# Designing an antibody Fv against a type II secretory pathway component

Our target is a type II secretory pathway component from the Stutzerimonas stutzeri subgroup.

Target sequence: MTAAVERQAPATLHLQAIFRGAQSARAVLNGQSLRVGDTLADARVLAINTNSVLIERDGQQQTLRLVAPIITPSQVRP

Starting heavy (HC) and light (LC) chains, each numbered sequentially: VH: QVQLQQSGAELMKPGASVKISCKATGYSLTKARMEWVKQRPGHGLEWIGEIIESLDFIHYNEKFKGKATFTADKSSNTAYMQLSSLTSEDSAVYYCARRPFKSRKPPRYWGQGTSVTVSS VL: DIKMTQSPSSMYASLGERVTITCKASQDISNLLNWFQQKPGKSPKTLIYRASNLYDGVPSRFSGSGSGQDYSLTISSLEYEDMGIYYCLQDSASPWTFGSGTKLEIK

A model of the two together, with the target as the first chain:
């Protein structure tokens, strides 16, 4: 068989930041700034909330939550 | 076969509202991404927005916020667009179109268009 | 909004000629560029999706190419039935936006 094996998992998307400006909200997914309705790879942004983003892939919804920024100074173990 | 049948031509007065229907046959609206497009003679095509009933998602082009309102009636398998506070700028042919629910293909099926004419 | 600059606005070509129509996006749209044909009094018909994929039932004389911001539609050998208006559409960023159209006439 020369056809490629179907992908076993979609690319993982990471929500890195949410910005709320005077004009619109934007979310950073895998380094890309997106608004509601924008597409990255096979995912579409449906909503940008305070600490989460709702995406969909082929009709399946997924909530992405902010990955807590690692604001851990060198004193991780007090 | 899959078809989109739109309501007939409308002659409207300024300030009125009009509701355009788009009845789907051959598939359920819950398996579709529906969008609306405006075409004025000589002005090309403008995307008005979309409604995806199964995702509770409605998204408007900012230009048409407050002008256009999308609804859908699952029991009659019909999508609607209402245009409010009509002006001569709203005179156009309006299309509904269906994108497949799964895939990122552009619309395969288009309605036949609904002509709206706003006269003084 | 992403501006789609489509060229030319109109053109004449002879039967059998190779025809190329271009669209330039104001930013990278990651190949989310579609081509439509519209004949007078008819609804638009999709030709090409995702820059280079031929839609079902579209003759193989149509092809699409490009990436990033720059995209082209090519008709390898113009036929009479190819007269009409051609539009590009980006569906990468909301609002989705069309090019202004190219009217193709046969001389």

All the structures and binding effects we discuss are computed, with no experimental test behind them.

## 1. HC I52Y/L55K

Consider HC I52Y/L55K: predicted affinity falls far below that of our running best, the starting design. In CDR-H2, I52 grazes target R44, while L55 rests against target E56, G59 and Q61. The variant has no reliable pose, so we cannot tell whether added bulk or charge is responsible.

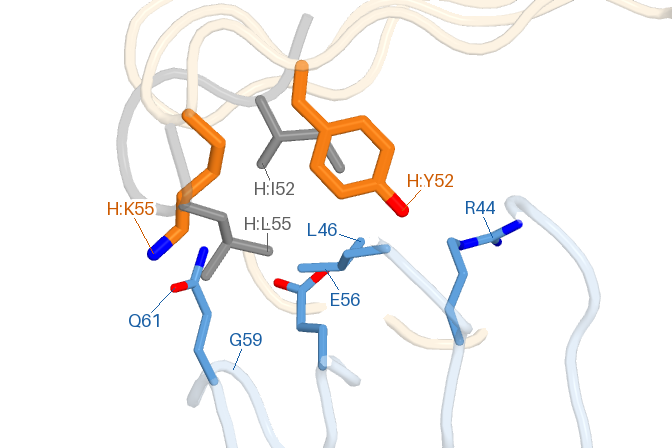
HC I52Y/L55K near target R44, E56, G59 and Q61, with old side chains gray, new ones orange and target residues blue. These views use one predicted model apiece and draw its polar contacts as dashes; the description keeps to bonds found in a majority of the models.

## 2. HC F57D, LC W96Y

Given HC F57D and LC W96Y, the variant is expected to fall well short of the running best. F57 covers target V36 and L46, and W96 lies against target R44. No dependable pose emerges, but aspartate is plausibly a poor partner for those hydrophobic residues, and tyrosine offers less surface than tryptophan.

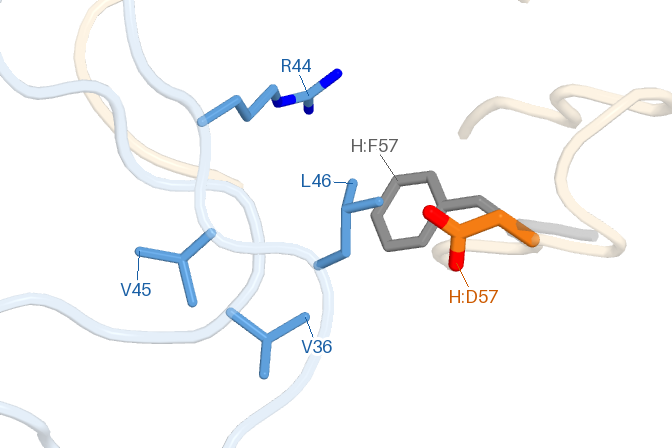
HC F57D, overlaid on the earlier pose, near target V36 and L46.

## 3. HC F101S, LC S92K

Bearing HC F101S and LC S92K, the binder is predicted to bind less strongly. K92 keeps the backbone pairing with target T39 and adds hydrogen bonding to target Q32 and T39. But S101 gives up the ring's contact with target G59, and HC S103 loses its hydrogen bond to target D58. The CDR-H3 losses may outweigh the gains.

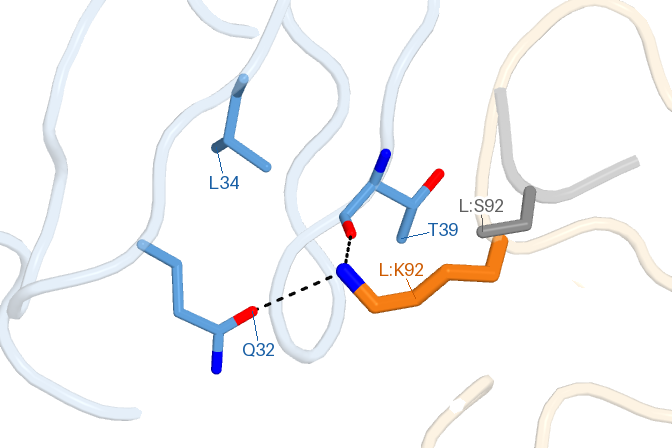
LC S92K near target Q32, L34 and T39.

## 4. HC R104N, LC L32Y

The HC R104N, LC L32Y variant is expected to bind much less avidly than the running best. R104 only brushes target T39 and D42, while L32 sits against T39. Tyrosine might crowd that spot, but the new pose is too uncertain to say.

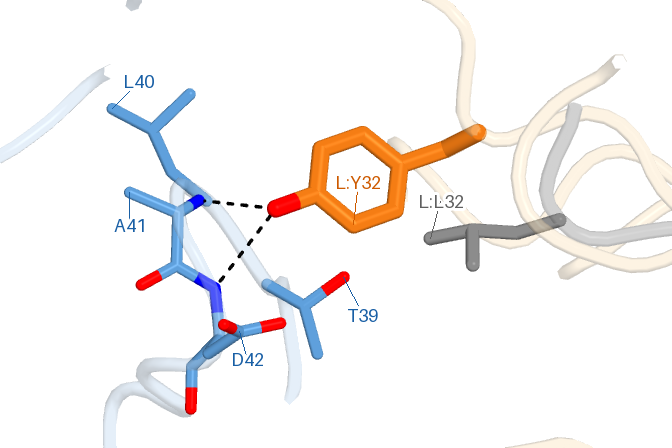
LC L32Y near target T39 and D42.

## 5. HC R33T/L55I

Carrying HC R33T/L55I, the binder is modeled as binding far worse and cannot be placed with confidence. R33, in CDR-H1, forms a salt bridge with target E56, though it sits near the similarly charged target R44. Threonine is probably too short to reach E56, and isoleucine may reshape the neighboring packing.

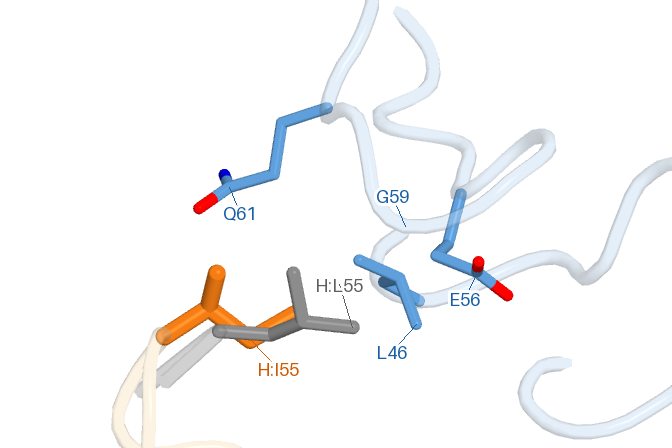
HC L55I near target L46, E56, G59 and Q61.

## 6. HC F101H, LC L32I

The pair HC F101H and LC L32I seems to hurt predicted binding badly. The ring against target G59 becomes more polar, and the side chain against target T39 branches closer to its backbone. These look like modest changes, yet no trustworthy pose remains to explain the drop.

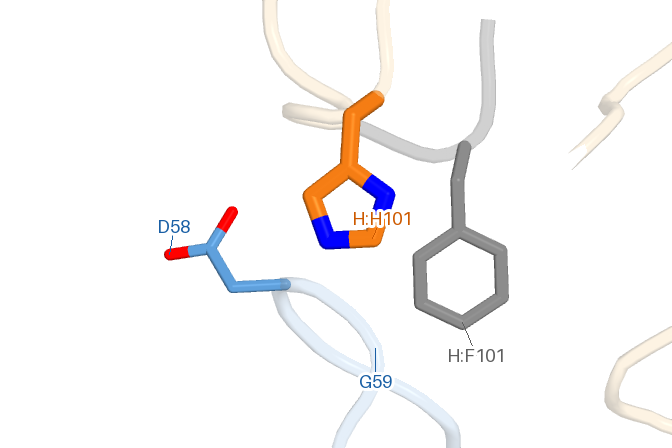
HC F101H near target D58 and G59.

## 7. HC R33Y/D56G

Consider HC R33Y/D56G: computed affinity is sharply lowered. Y33 trades the salt bridge for a hydrogen bond to target E56 and leans on target R44. HC R99 now approaches R44's like charge, and HC S103 loses its bond to target D58. Position 56 makes no lasting contact either way, though glycine might loosen CDR-H2.

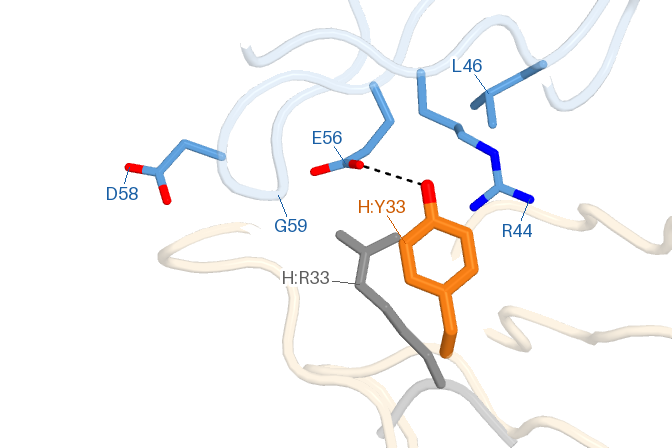
HC R33Y near target R44 and E56.

## 8. HC F57I/K102N

Given HC F57I/K102N, binding is expected to fall short of the running best. The pose shifts: I57 meets target L46 and A47 but leaves V36, and position 102 moves its glancing contact from target D58 to G59. LC D91 gains contact with target R44, but HC E50 loses its salt bridge there, and HC L55 and F101 lose packing. That exchange appears unfavorable.

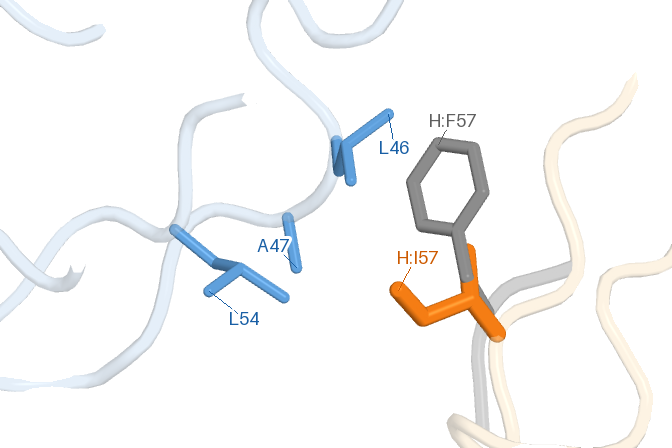
HC F57I near target L46 and A47, with the old binder overlaid on the new pose.

## 9. HC R33Y/L55F

Bearing HC R33Y/L55F, the binder has weaker predicted binding. Y33 hydrogen-bonds to target E56, and F55 contacts target L46 in place of G59. HC F101 and R104 gain packing, but HC F57 leaves target V36 and HC S103 loses its bond to target D58. Perhaps the larger residue at 55 displaces its neighbors.

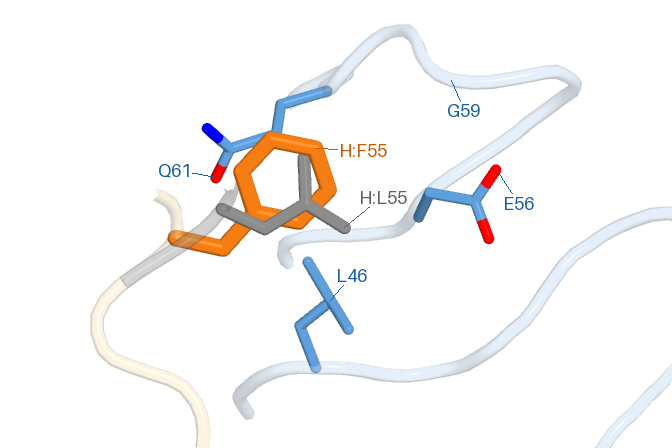
HC L55F near target L46, E56 and Q61.

## 10. HC S103Y/R104G

The HC S103Y/R104G variant is predicted to bind far less avidly. S103 bonds to target D58 through its backbone, which tyrosine could in principle do too. Bulk beside a flexible glycine may rearrange CDR-H3, but we have no credible pose to check.

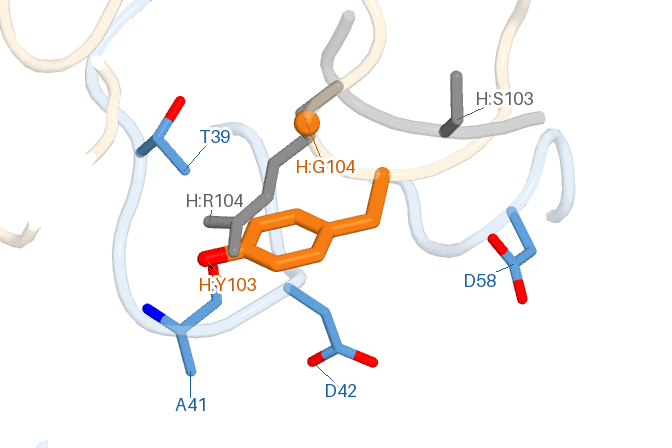
HC S103Y/R104G near target T39, D42 and D58.

## 11. HC I52T/R104G

Carrying HC I52T/R104G, the binder is predicted to bind worse. Position 52 loses its faint contact with target R44, as does 104 with target T39 and D42. Meanwhile, HC F101 gains contact with target D58, and LC D91 with T39. These contacts don't readily explain the decline.

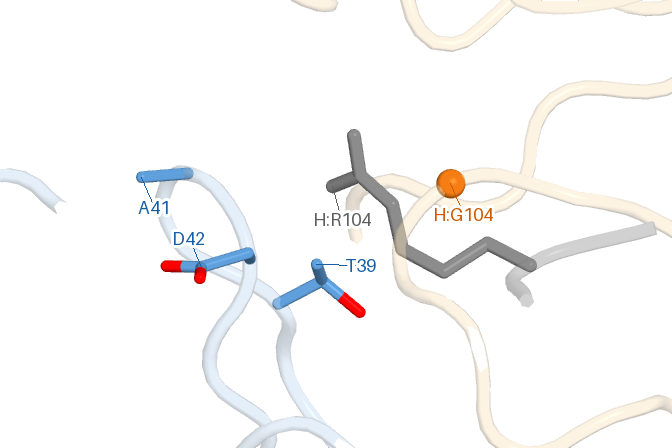
HC R104G near target T39, A41 and D42.

## 12. HC F57W, LC D91L

Together, HC F57W and LC D91L seem to hurt modeled binding severely. W57 lies against target R44 and L46 and hydrogen-bonds to the L46 backbone, but leaves V36. L91, like the aspartate, only skims target T39. Losing V36 may matter, as may removing an acid near target R44.

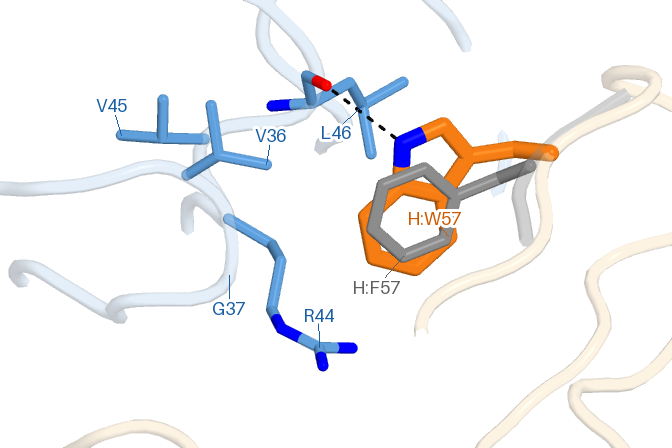
HC F57W near target V36, R44 and L46.

## 13. HC R33K, LC S94R

Consider HC R33K with LC S94R: predicted affinity drops steeply, and the pose becomes uncertain. Lysine keeps the charge facing target E56 but changes its geometry. S94 nestles against target G37, its backbone bonding to target R35 and D38, so arginine may be too large there.

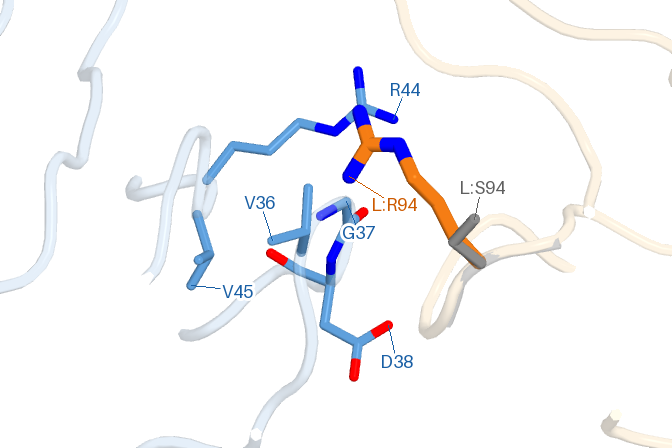
LC S94R, overlaid on the earlier pose, near target G37 and D38.

## 14. LC S92N/A93K

Given LC S92N/A93K, the variant is expected to surpass the running best. In CDR-L3, N92 preserves the backbone pairing with target T39. Where A93 hardly reached target D38, K93 now rests against it. A longer, positive side chain plausibly suits that acid, although we see no salt bridge and cannot separate the changes. We carry both forward.

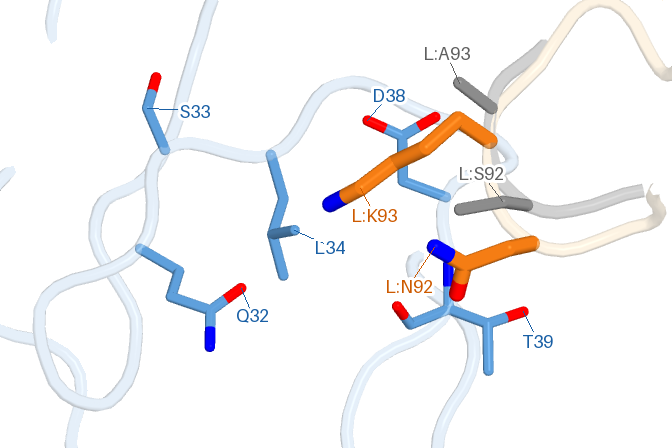
LC S92N/A93K near target D38 and T39.

## 15. HC S103R/P106R

Bearing HC S103R/P106R, the binder is predicted to bind less strongly than the new running best. Position 103 moves from light contact with target D58 to packing against D42, and the previously unengaged 106 forms a salt bridge with D58. However, HC R99 and R104 now approach target R44 and R7, respectively, and HC L55 leaves target G59. Repulsion may offset the gains, and we keep neither change.

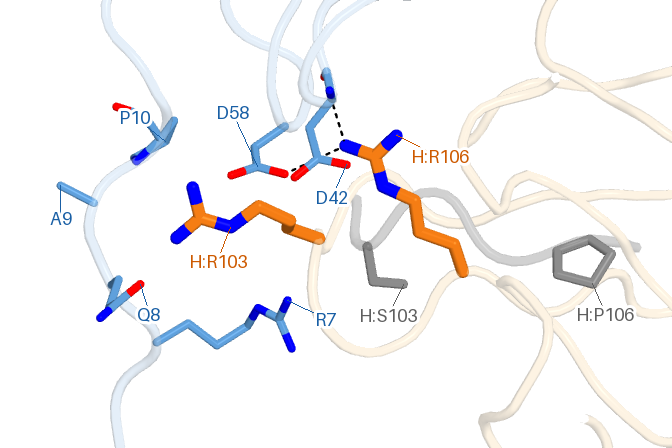
HC S103R/P106R near target R7, D42 and D58.

## 16. HC R33Y/P106R

The HC R33Y/P106R variant is predicted to bind more avidly and becomes the running best. Y33 hydrogen-bonds to target E56 and packs against it, without arginine's charge beside target R44, although HC R99 moves near R44. HC F101 also reaches E56, and HC L55 gives up target G59 while gaining a backbone hydrogen bond to Q61.

R106, like the proline, makes no persistent contact, so it may act through loop shape. Each change also appeared in variants with weaker predicted binding, so context seems to matter.

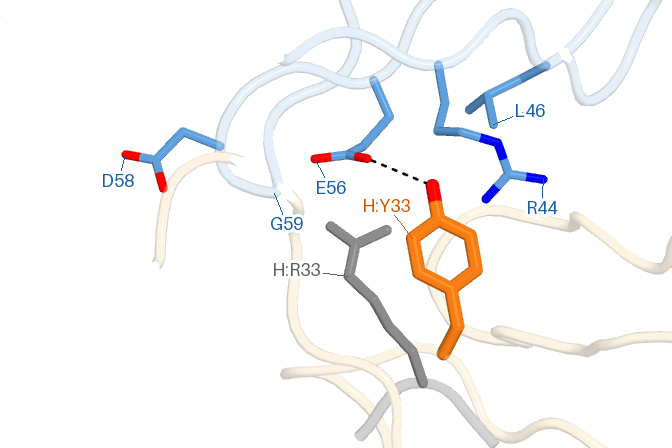
HC R33Y near target R44, E56 and D58.

## What this target wants

Our best design overall carries HC R33Y/P106R and LC S92N/A93K, with a confidently modeled interface and better predicted binding than the start.

Final sequences: VH: QVQLQQSGAELMKPGASVKISCKATGYSLTKAYMEWVKQRPGHGLEWIGEIIESLDFIHYNEKFKGKATFTADKSSNTAYMQLSSLTSEDSAVYYCARRPFKSRKRPRYWGQGTSVTVSS VL: DIKMTQSPSSMYASLGERVTITCKASQDISNLLNWFQQKPGKSPKTLIYRASNLYDGVPSRFSGSGSGQDYSLTISSLEYEDMGIYYCLQDNKSPWTFGSGTKLEIK

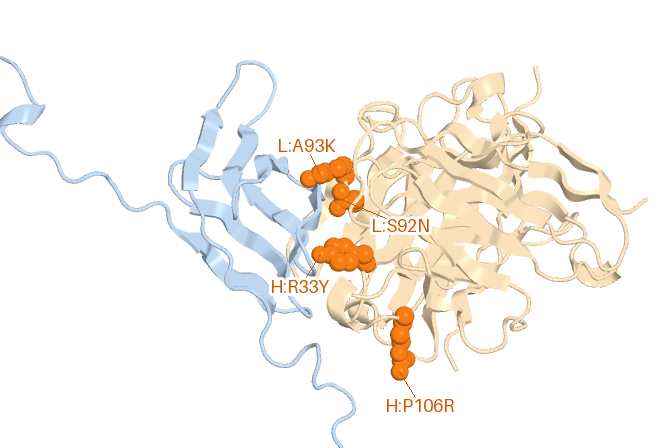
The final complex, with the target pale blue, the binder pale orange and changed side chains as orange spheres.

The predictions favor a hydrophobic cover for target V36 and L46, supplied by HC F57 and L55, with HC H59 bonding to the V36 backbone. Target R44 takes an acid, HC E50, and a broad ring, LC W96. Target E56 suits a long hydrogen-bond donor at HC 33, with the ring of HC F101 alongside. Target D58 accepts a hydrogen bond from HC S103 and a salt bridge from HC R104.

Along target G37 to T39, the models favor backbone hydrogen bonds from LC N92 and a small LC S94, with leucine at LC 32 and lysine at LC 93.

They argue against losing the V36 contact, replacing HC L55 or F101, and crowding CDR-H3 with arginines near the target's own. Because the changes always came in pairs, these preferences for individual positions remain inferences.